Designing a helical minibinder against 6-phosphogluconate phosphatase

A histidine sits on a surface helix of bacterial 6-phosphogluconate phosphatase, with arginines close by and a glycine one turn along. That helix and its neighbors form the site for a 65-residue, three-helix minibinder. All structures here are computed, and every effect comes from a model's assessment of the predicted interface rather than from experiment.

Target: MILPTETTQSDPIRPTAPTAPTAPVAPVELVIFDCDGVLVDSERIAARVNVALGAELGWPLTEEEVVRRFIGRSSASIRELVAARIGAERARVWDERFVTLHAEAVDAGLTPVDGLPEALDAITLPTCVASSGSHEKMRHTLGRTGLYERFEGRIHSATEVSRGKPAPDLFLYAARRMGVDPAACVVVEDSRPGVEAARAAGMRSFGYAGGLTPAATLSGPGTVVFTDMRDLPSLIAAAGTAAGTSRA

Starting binder: MSEEALRELLAILERRLQRLQRRQKRSDSKDDKRYIESTREWISRVRQALKNGPSDNIADYYWSI

The two are predicted to dock like this:
Amino acid sequence: MILPTETTQSDPIRPTAPTAPTAPVAPVELVIFDCDGVLVDSERIAARVNVALGAELGWPLTEEEVVRRFIGRSSASIRELVAARIGAERARVWDERFVTLHAEAVDAGLTPVDGLPEALDAITLPTCVASSGSHEKMRHTLGRTGLYERFEGRIHSATEVSRGKPAPDLFLYAARRMGVDPAACVVVEDSRPGVEAARAAGMRSFGYAGGLTPAATLSGPGTVVFTDMRDLPSLIAAAGTAAGTSRA
Amino acid sequence: MSEEALRELLAILERRLQRLQRRQKRSDSKDDKRYIESTREWISRVRQALKNGPSDNIADYYWSI
């Protein structure tokens, strides 16, 4: 695609510095939110439970170490890591105790991500959710935090698509369900697979690094990294007016 | 999961449900209705697991939260 050049009339035949083609910039028409770590602060709850269990069962881990070793892994993979470190019997105890401790911790203290409700109140564009979690999980976490009603009818789960993040399938599905071109979508994510999925879907993204994910893991083409959820409405507004950027 | 761990989880979920139902009597919150619904679904699954063995992966659900 060849973008129009803004020709100065100082050189009528000059090719001298032709504007390189860039991808078209669409206005933003839809904001797609990840759930865990973006809407609800669920990963901090899980991390604290794992820190407590490590101390009790003989693998003392800091919160930083839990994040580094466990975040982004399946439950089966985590059970294997624990078993490799402290043995199968203690890993079985860890797994069972995690269930009850986590259930209590979510009920007692799961909150929205800091600043997220304020950001949502200030965003005037359509919004939806696209999560690797099941609809059942999101009824639990969004219901506990008072966010479910805001998104009812506009919640999408990886259980509804063939491939989860980092494949683009989920975000493309959400855009299709919402009737919006991918180029007009922005994704709010806090994970490497999530920002990679946005790029694969042809969508710009905002990488939230105010939680447990290091900023460096989110960086890349088409991703603006930010640390305060309260800045999100301004960032979205600025993206809607920015001159063209290629996502390549 | 062991029977002892399942009974502990059931007690946690039943206390949660009772608290939420009391709160629901004072307000008509769709978010509370969804949390009640999720809580009831899990009570049913845990009771089924105590009776017949797990029909769902209870532990994997809670690790995924």

At the start, the binder's first helix follows the target from Glu96 to Asp107, its second crosses the target's His140, and its third reaches toward the target's Phe98. Each round mutates the best binder so far, the incumbent, and is judged against it.

Round 1 is Ser38Gly + Ile65Phe, and the predicted effect on binding is favorable. Ile65 lay against the target's Lys137, whereas Phe65 settles among the target's Ala46, Ala47, Val66 and Ile71, a greasy patch suited to an aromatic ring. Gly38 gives up the serine's hydrogen bond to the target's His140, which the binder's Trp42 now touches. Either mutation could be responsible, and both are carried forward.

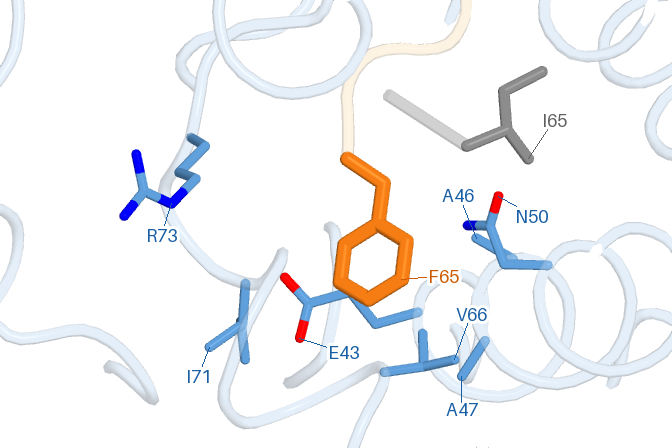
Ile65Phe near the target's Ala46, Ala47, Val66 and Ile71, with the old binder laid onto the new pose, the old side chain gray, the new one orange and target residues blue. Dashes in these pictures mark polar contacts in a single prediction; only those that persist from model to model count as bonds in the text.

With Ala5Ile + Tyr35Leu + Asp60Pro in round 2, the binder is predicted to bind far more loosely. The model cannot place it reliably, so there are no new contacts to read. The mutations remove hydrogen bonds from Tyr35 to the target's Asp107 and from Asp60 to its Ser75, and proline may disturb the third helix. The incumbent stays.

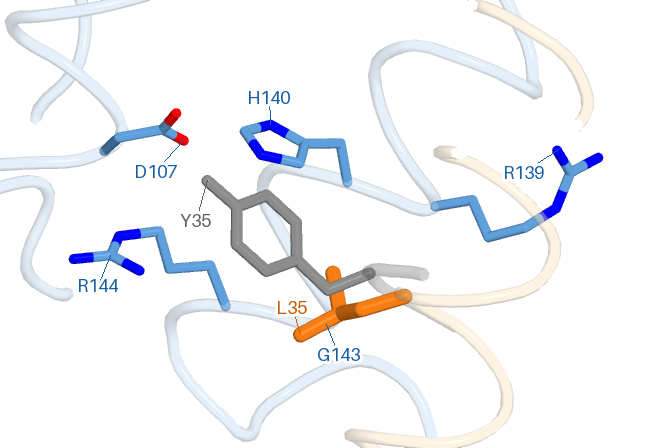
Tyr35Leu beside the target's Asp107, His140, Gly143 and Arg144.

Round 3's variant, Leu9Phe + Lys30Glu + Glu41Ser, is expected to bind less tightly than the incumbent. Phe9 still finds the target's Val99, so I suspect the charges. Ser41 loses the salt bridge to the target's Arg139, and Glu30 puts a carboxylate near the target's Glu152. The set is dropped.

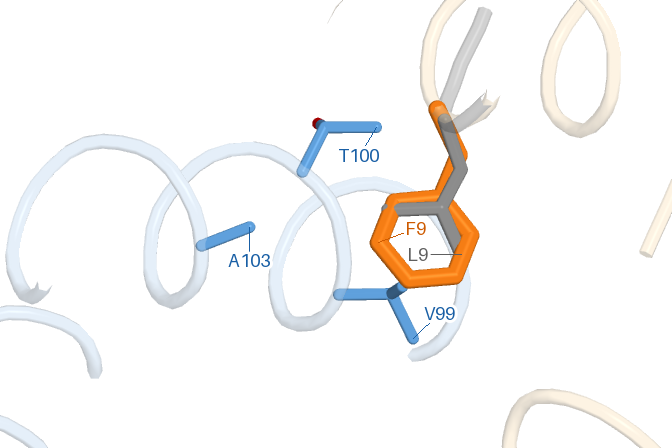
Leu9Phe with the target's Val99, Thr100 and Ala103.

For Asp31Asn + Arg34Phe + Trp63Met in round 4, the computed verdict is an improved binder. Asn31 makes only glancing contact, losing the aspartate's hydrogen bonds to the target backbone, but it removes a negative charge beside the target's Glu149. Phe34 trades a salt bridge with the target's Glu152 for packing against Tyr148, Glu149 and Glu152. Met63 rests on the target's Phe98, away from the tryptophan's place by His102 and His140. Relief of repulsion is one plausible contribution, and all three mutations join the incumbent.

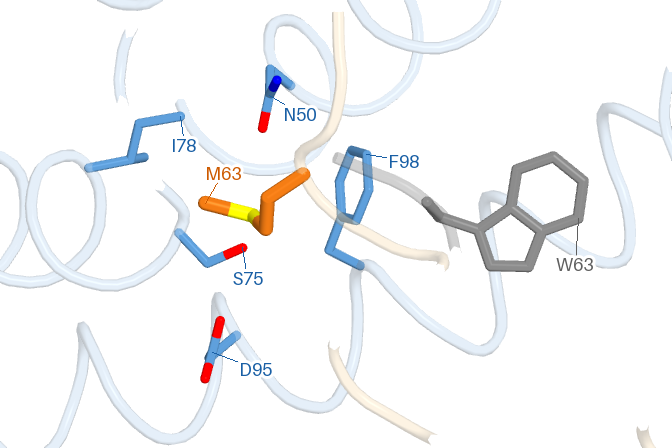
Trp63Met near the target's Ser75, Ile78, Asp95 and Phe98, with the old binder laid onto the new pose.

Round 5, Tyr35Ala + Tyr62His + Met63Tyr, has a favorable predicted effect on binding. Ala35 forfeits the tyrosine's hydrogen bond to the target's Asp107, but still contacts His140, Gly143 and Arg144 and gains a backbone hydrogen bond with Arg139. I infer that the helices can sit closer. The binder's Arg16 now reaches the target's His140 as well. His62 lies against the target's Phe98 and Val99, where the tyrosine only grazed Val99, while Tyr63 has no lasting partner. The three are kept together, with the credit unresolved.

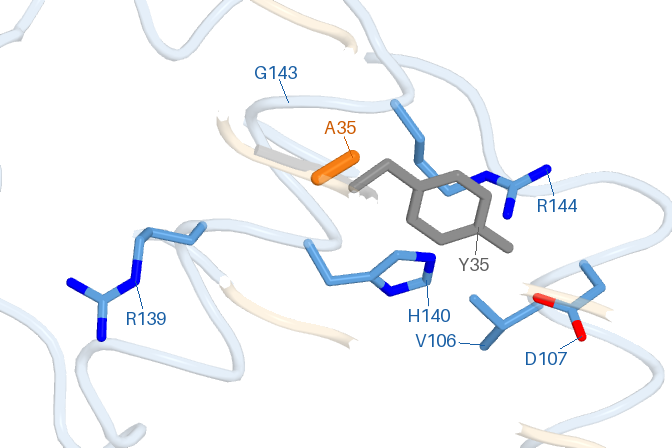
Tyr35Ala among the target's Asp107, Arg139, His140, Gly143 and Arg144.

Given Ser2Thr + Glu37Arg in round 6, the binder is predicted to bind much as before. Thr2 keeps the hydroxyl, and with it the hydrogen bonding to the target's Glu96. Arg37 still touches the target's Arg139, now with like charges adjacent, at no evident net cost. The incumbent is unchanged.

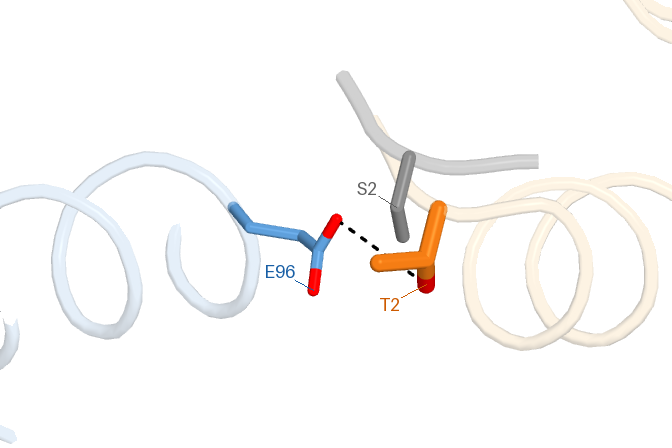
Ser2Thr next to the target's Glu96.

The Glu8Asp + Arg16Ala variant of round 7 is modelled as binding far less tightly than the incumbent. Arg16 formed a salt bridge with the target's Asp107 and hydrogen bonds with His140 and the Ala103 backbone. Alanine can do none of this and merely touches Asp107. The shorter Asp8 also draws back from the target's Thr100, and the binder's Ala35 loses its backbone bond. Neither mutation is kept.

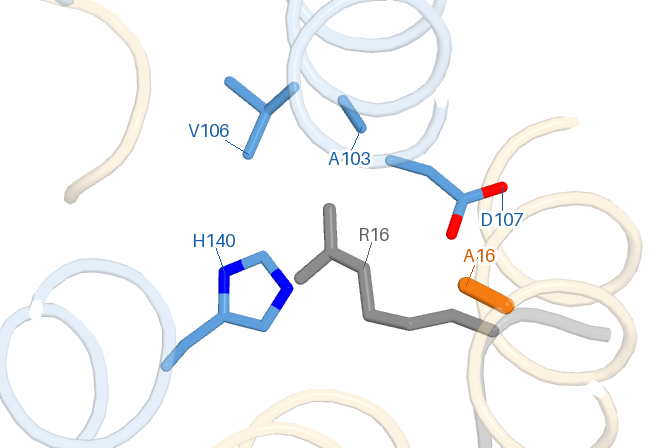
Arg16Ala facing the target's Ala103, Asp107 and His140.

Round 8 brings Glu8Lys + Arg16Gln + Glu41Trp, and the computed verdict is a badly impaired binder. Gln16 is polar, but neutral and shorter than arginine, and retains only simple contact with the target's Asp107. Trp41 cannot pair with the target's Arg139, and Lys8 just brushes its Thr100. New contacts from the binder's Tyr63 evidently do not compensate, and the variant is discarded.

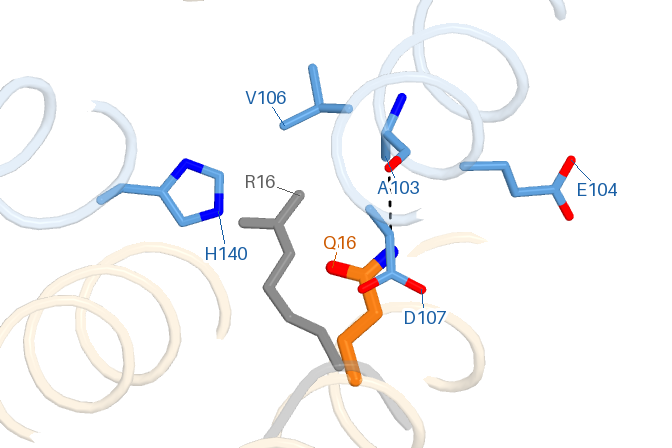
Arg16Gln with the target's Ala103, Glu104, Asp107 and His140.

In round 9, the predicted effect of Arg16Val + Ile58Leu + Ser64His is unfavorable. Val16 again loses the arginine's polar network, while positions 58 and 64 hardly engage the target before or after. The drop is milder than in the previous two rounds, perhaps because the binder's Asp60 gains a backbone hydrogen bond with the target's Lys137, or because Glu8 is untouched. The incumbent holds.

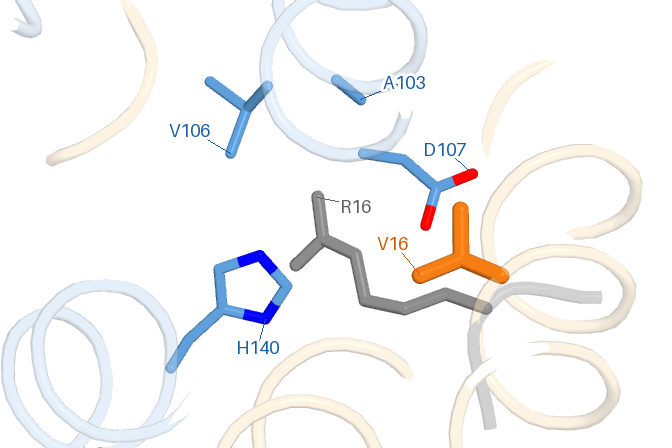
Arg16Val beside the target's Ala103, Val106, Asp107 and His140.

Once Glu8Ile + Asp32Val + Ala35Glu is introduced in round 10, the binder is expected to bind much more loosely. Ile8 preserves contact with the target's Thr100, and position 32 was marginal already. Glu35 keeps the alanine's neighbors but loses the backbone bond to the target's Arg139, and the binder's Arg23 lets go of the target's Arg144 backbone. A charged group probably fits poorly where the helices meet, and the set is left behind.

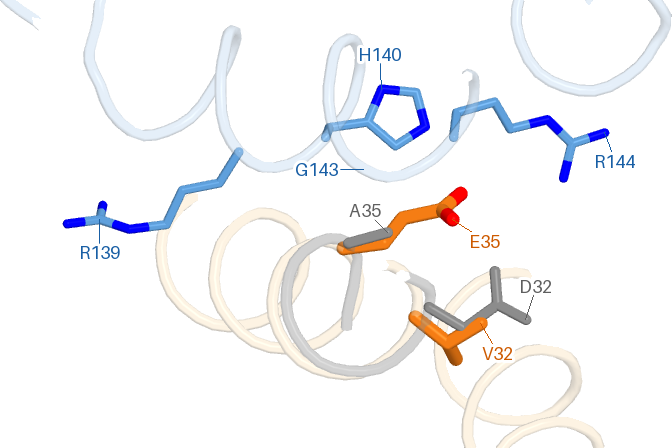
Ala35Glu and Asp32Val near the target's Arg139, His140, Gly143 and Arg144.

Round 11's Ala5Gly + Arg16Lys + Arg45Met variant is predicted to bind far less tightly than the incumbent. Lys16 retains the hydrogen bonds to the target's Ala103 and His140 yet misses the Asp107 salt bridge, suggesting that arginine's geometry matters as well as its charge. However, Met45 also abandons a salt bridge with the target's Glu136, and Gly5 loosens contact with its Glu96, so the blame may be shared. None is retained.

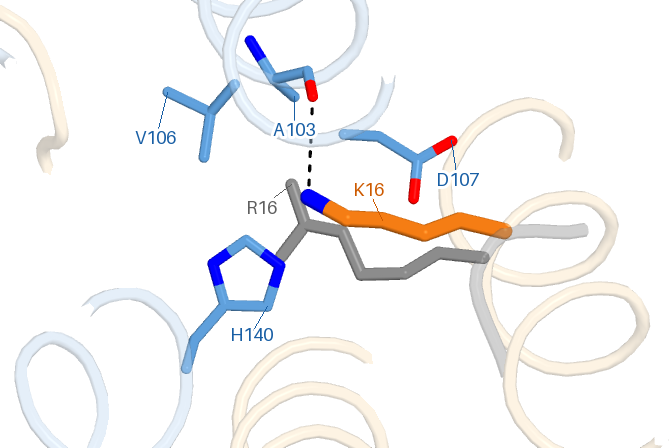
Arg16Lys with the target's Ala103, Asp107 and His140.

For Ser2Thr + Lys30Arg in round 12, the computed verdict is an equivalent binder. Thr2 behaves as it did earlier. Arg30 pairs with the target's Glu149 as well as Glu152, but exposed salt bridges compete with water, which may be why the addition buys nothing visible. The incumbent remains.

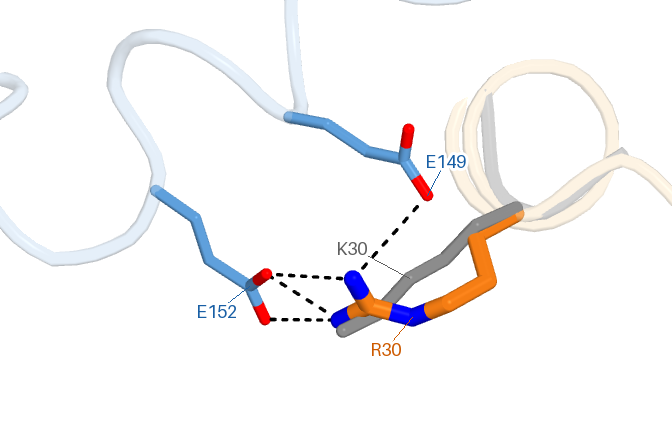
Lys30Arg by the target's Glu149 and Glu152.

Round 13 tries Asp32Glu + Ala35Ser + Trp42Ser, with a strongly unfavorable predicted effect. Ser35 keeps the backbone bond to the target's Arg139 and hydrogen-bonds to His140, but loses the alanine's snug packing. Ser42 removes a large ring from the target's Lys137, and Glu32 finds no partner. Lost packing at either 35 or 42 could explain the result, and the variant is set aside.

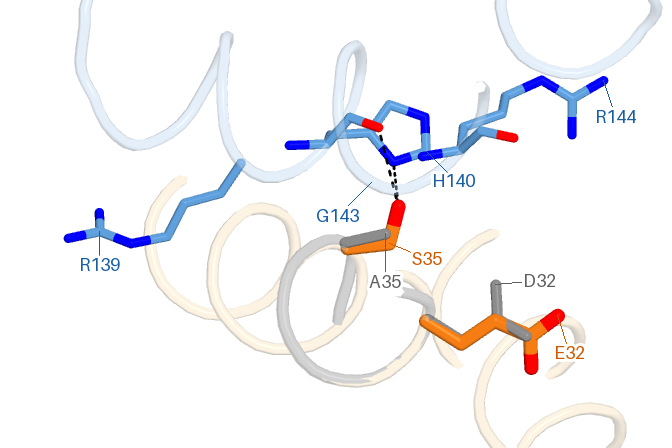
Ala35Ser and Asp32Glu near the target's Arg139, His140, Gly143 and Arg144.

With Lys33Gly + Glu37Arg in round 14, the binder is expected to bind about as before. Position 33 has no persistent target contact as either residue, and Arg37 is again tolerated beside the target's Arg139. Both positions look peripheral, and the incumbent carries on.

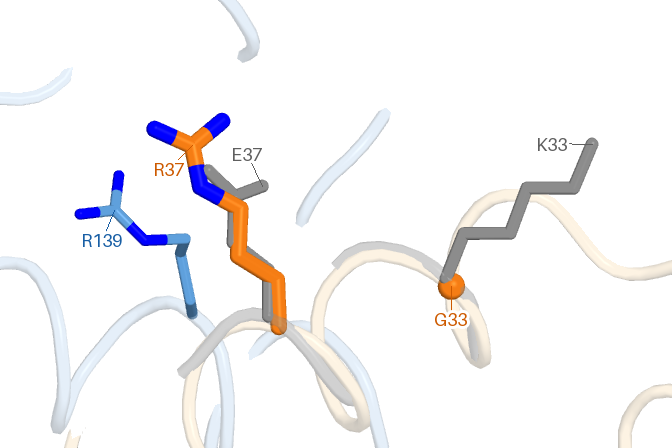
Glu37Arg and Lys33Gly with the target's Arg139.

The Leu9Met + Asn31Pro + Phe65Lys variant of round 15 is predicted to bind far less tightly than the incumbent. No dependable pose emerges, so I can only reason from what is removed. In the incumbent, Asn31 hydrogen-bonds to the backbone of the target's Gly146, Tyr148 and Glu149, which proline could not reproduce. Lysine also suits the greasy patch under Phe65 poorly, while Met9 is a milder change. All are rejected.

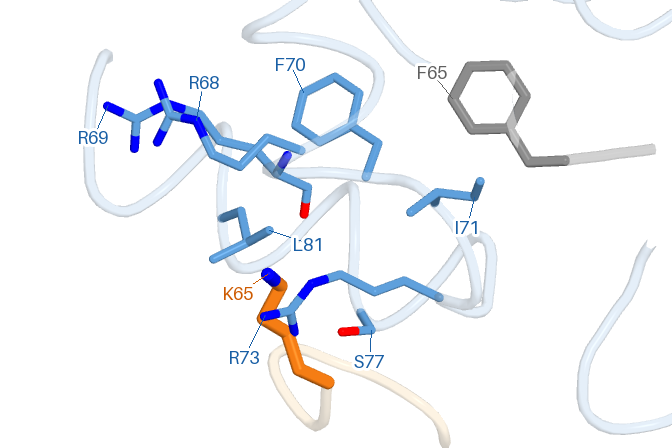
Phe65Lys near the target's Arg69, Phe70, Ile71 and Arg73, with the variant laid onto the incumbent's pose.

For Glu8Lys + Ala59Leu in round 16, the computed verdict is a severely impaired binder. Again the placement is uncertain, and the old contacts offer little explanation: Glu8 simply rests on the target's Thr100, and Ala59 has no regular partner. The incumbent stands.

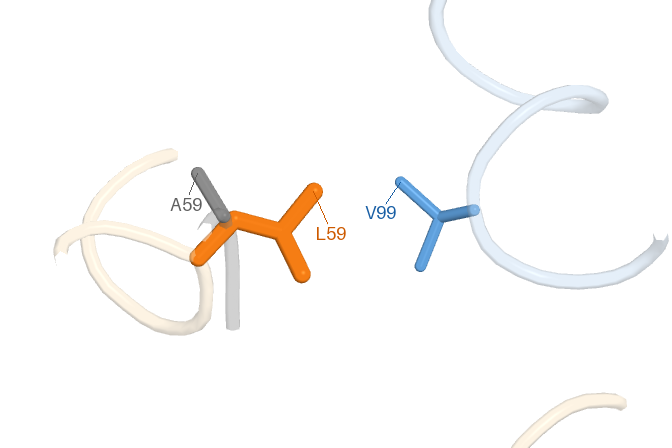
Ala59Leu near the target's Val99, with the variant laid onto the incumbent's pose.

Round 17 is Asn31Ser + Ala35Asp + Phe65Trp, and the predicted effect is sharply unfavorable. The model settles on no trustworthy arrangement. Serine may be too short for the asparagine's hydrogen bonds, aspartate brings charge to the close contact at 35, and tryptophan may overfill the phenylalanine's site. These possibilities cannot be separated, and nothing is carried forward.

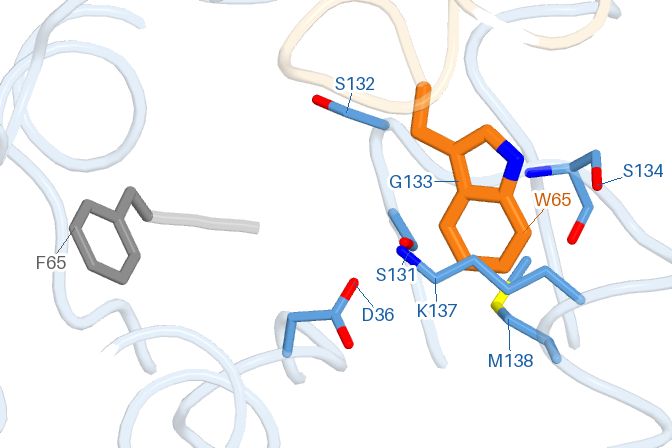
Phe65Trp near the target's Gly133, Ser134, Lys137 and Met138, with the variant laid onto the incumbent's pose.

Carrying Glu8Gln + Phe34Lys + Ser64Leu in round 18, the binder is predicted to bind more loosely. Lys34 makes a salt bridge with the target's Glu152, as the original arginine did, but gives up contact with its Tyr148, and the binder's Ala35 loses its backbone bond. Gln8 and Leu64 only skim the target. Aromatic packing may be worth more here than an ion pair, and the incumbent keeps its place.

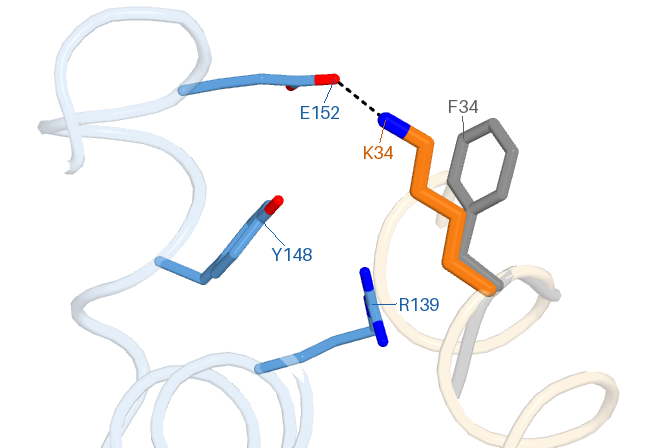
Phe34Lys with the target's Arg139, Tyr148 and Glu152, with the old binder laid onto the new pose.

The overall best is the round 5 design, which has a confidently modelled interface and is predicted to bind far better than the start. It carries Asp31Asn + Arg34Phe + Tyr35Ala + Ser38Gly + Tyr62His + Trp63Tyr + Ile65Phe.

Final binder: MSEEALRELLAILERRLQRLQRRQKRSDSKNDKFAIEGTREWISRVRQALKNGPSDNIADYHYSF

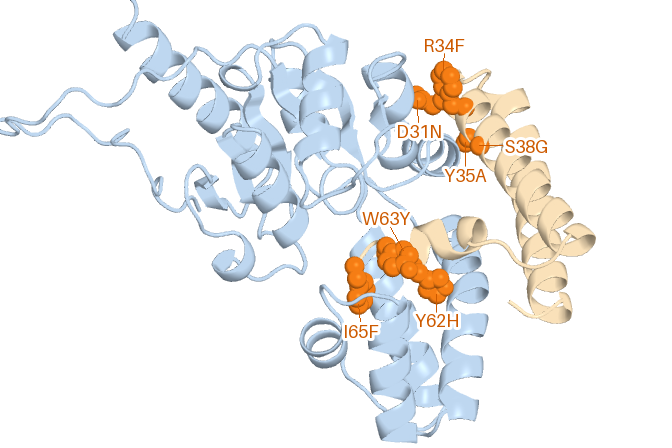
The whole final complex, with the target pale blue, the binder pale orange and side chains that differ from the start as orange spheres.

The predictions favor a binder that lies close against the target's His140 helix, with a small nonpolar alanine at binder position 35 and an arginine at 16 linking the target's Ala103, Asp107 and His140. They favor a neutral hydrogen-bonding amide at 31 for the target's Gly146 to Glu149 backbone, phenylalanine at 34 against its Tyr148, and another at 65 on its Ala46, Ala47, Val66 and Phe70. The binder's Glu41 and Arg45 complement the target's Arg139 and Glu136, while Trp42 and His62 supply packing.

Because the mutations came in groups, these preferences are inferences. On that footing, avoid replacing Arg16, putting polar or acidic side chains at 35, bringing acids near the target's Glu149 and Glu152, or adding proline to the helices. Treat the binder's Glu8 cautiously too, since every variant that changed it fared worse. Binder positions 2, 33 and 37 appear more forgiving, and 30 accepts either lysine or arginine.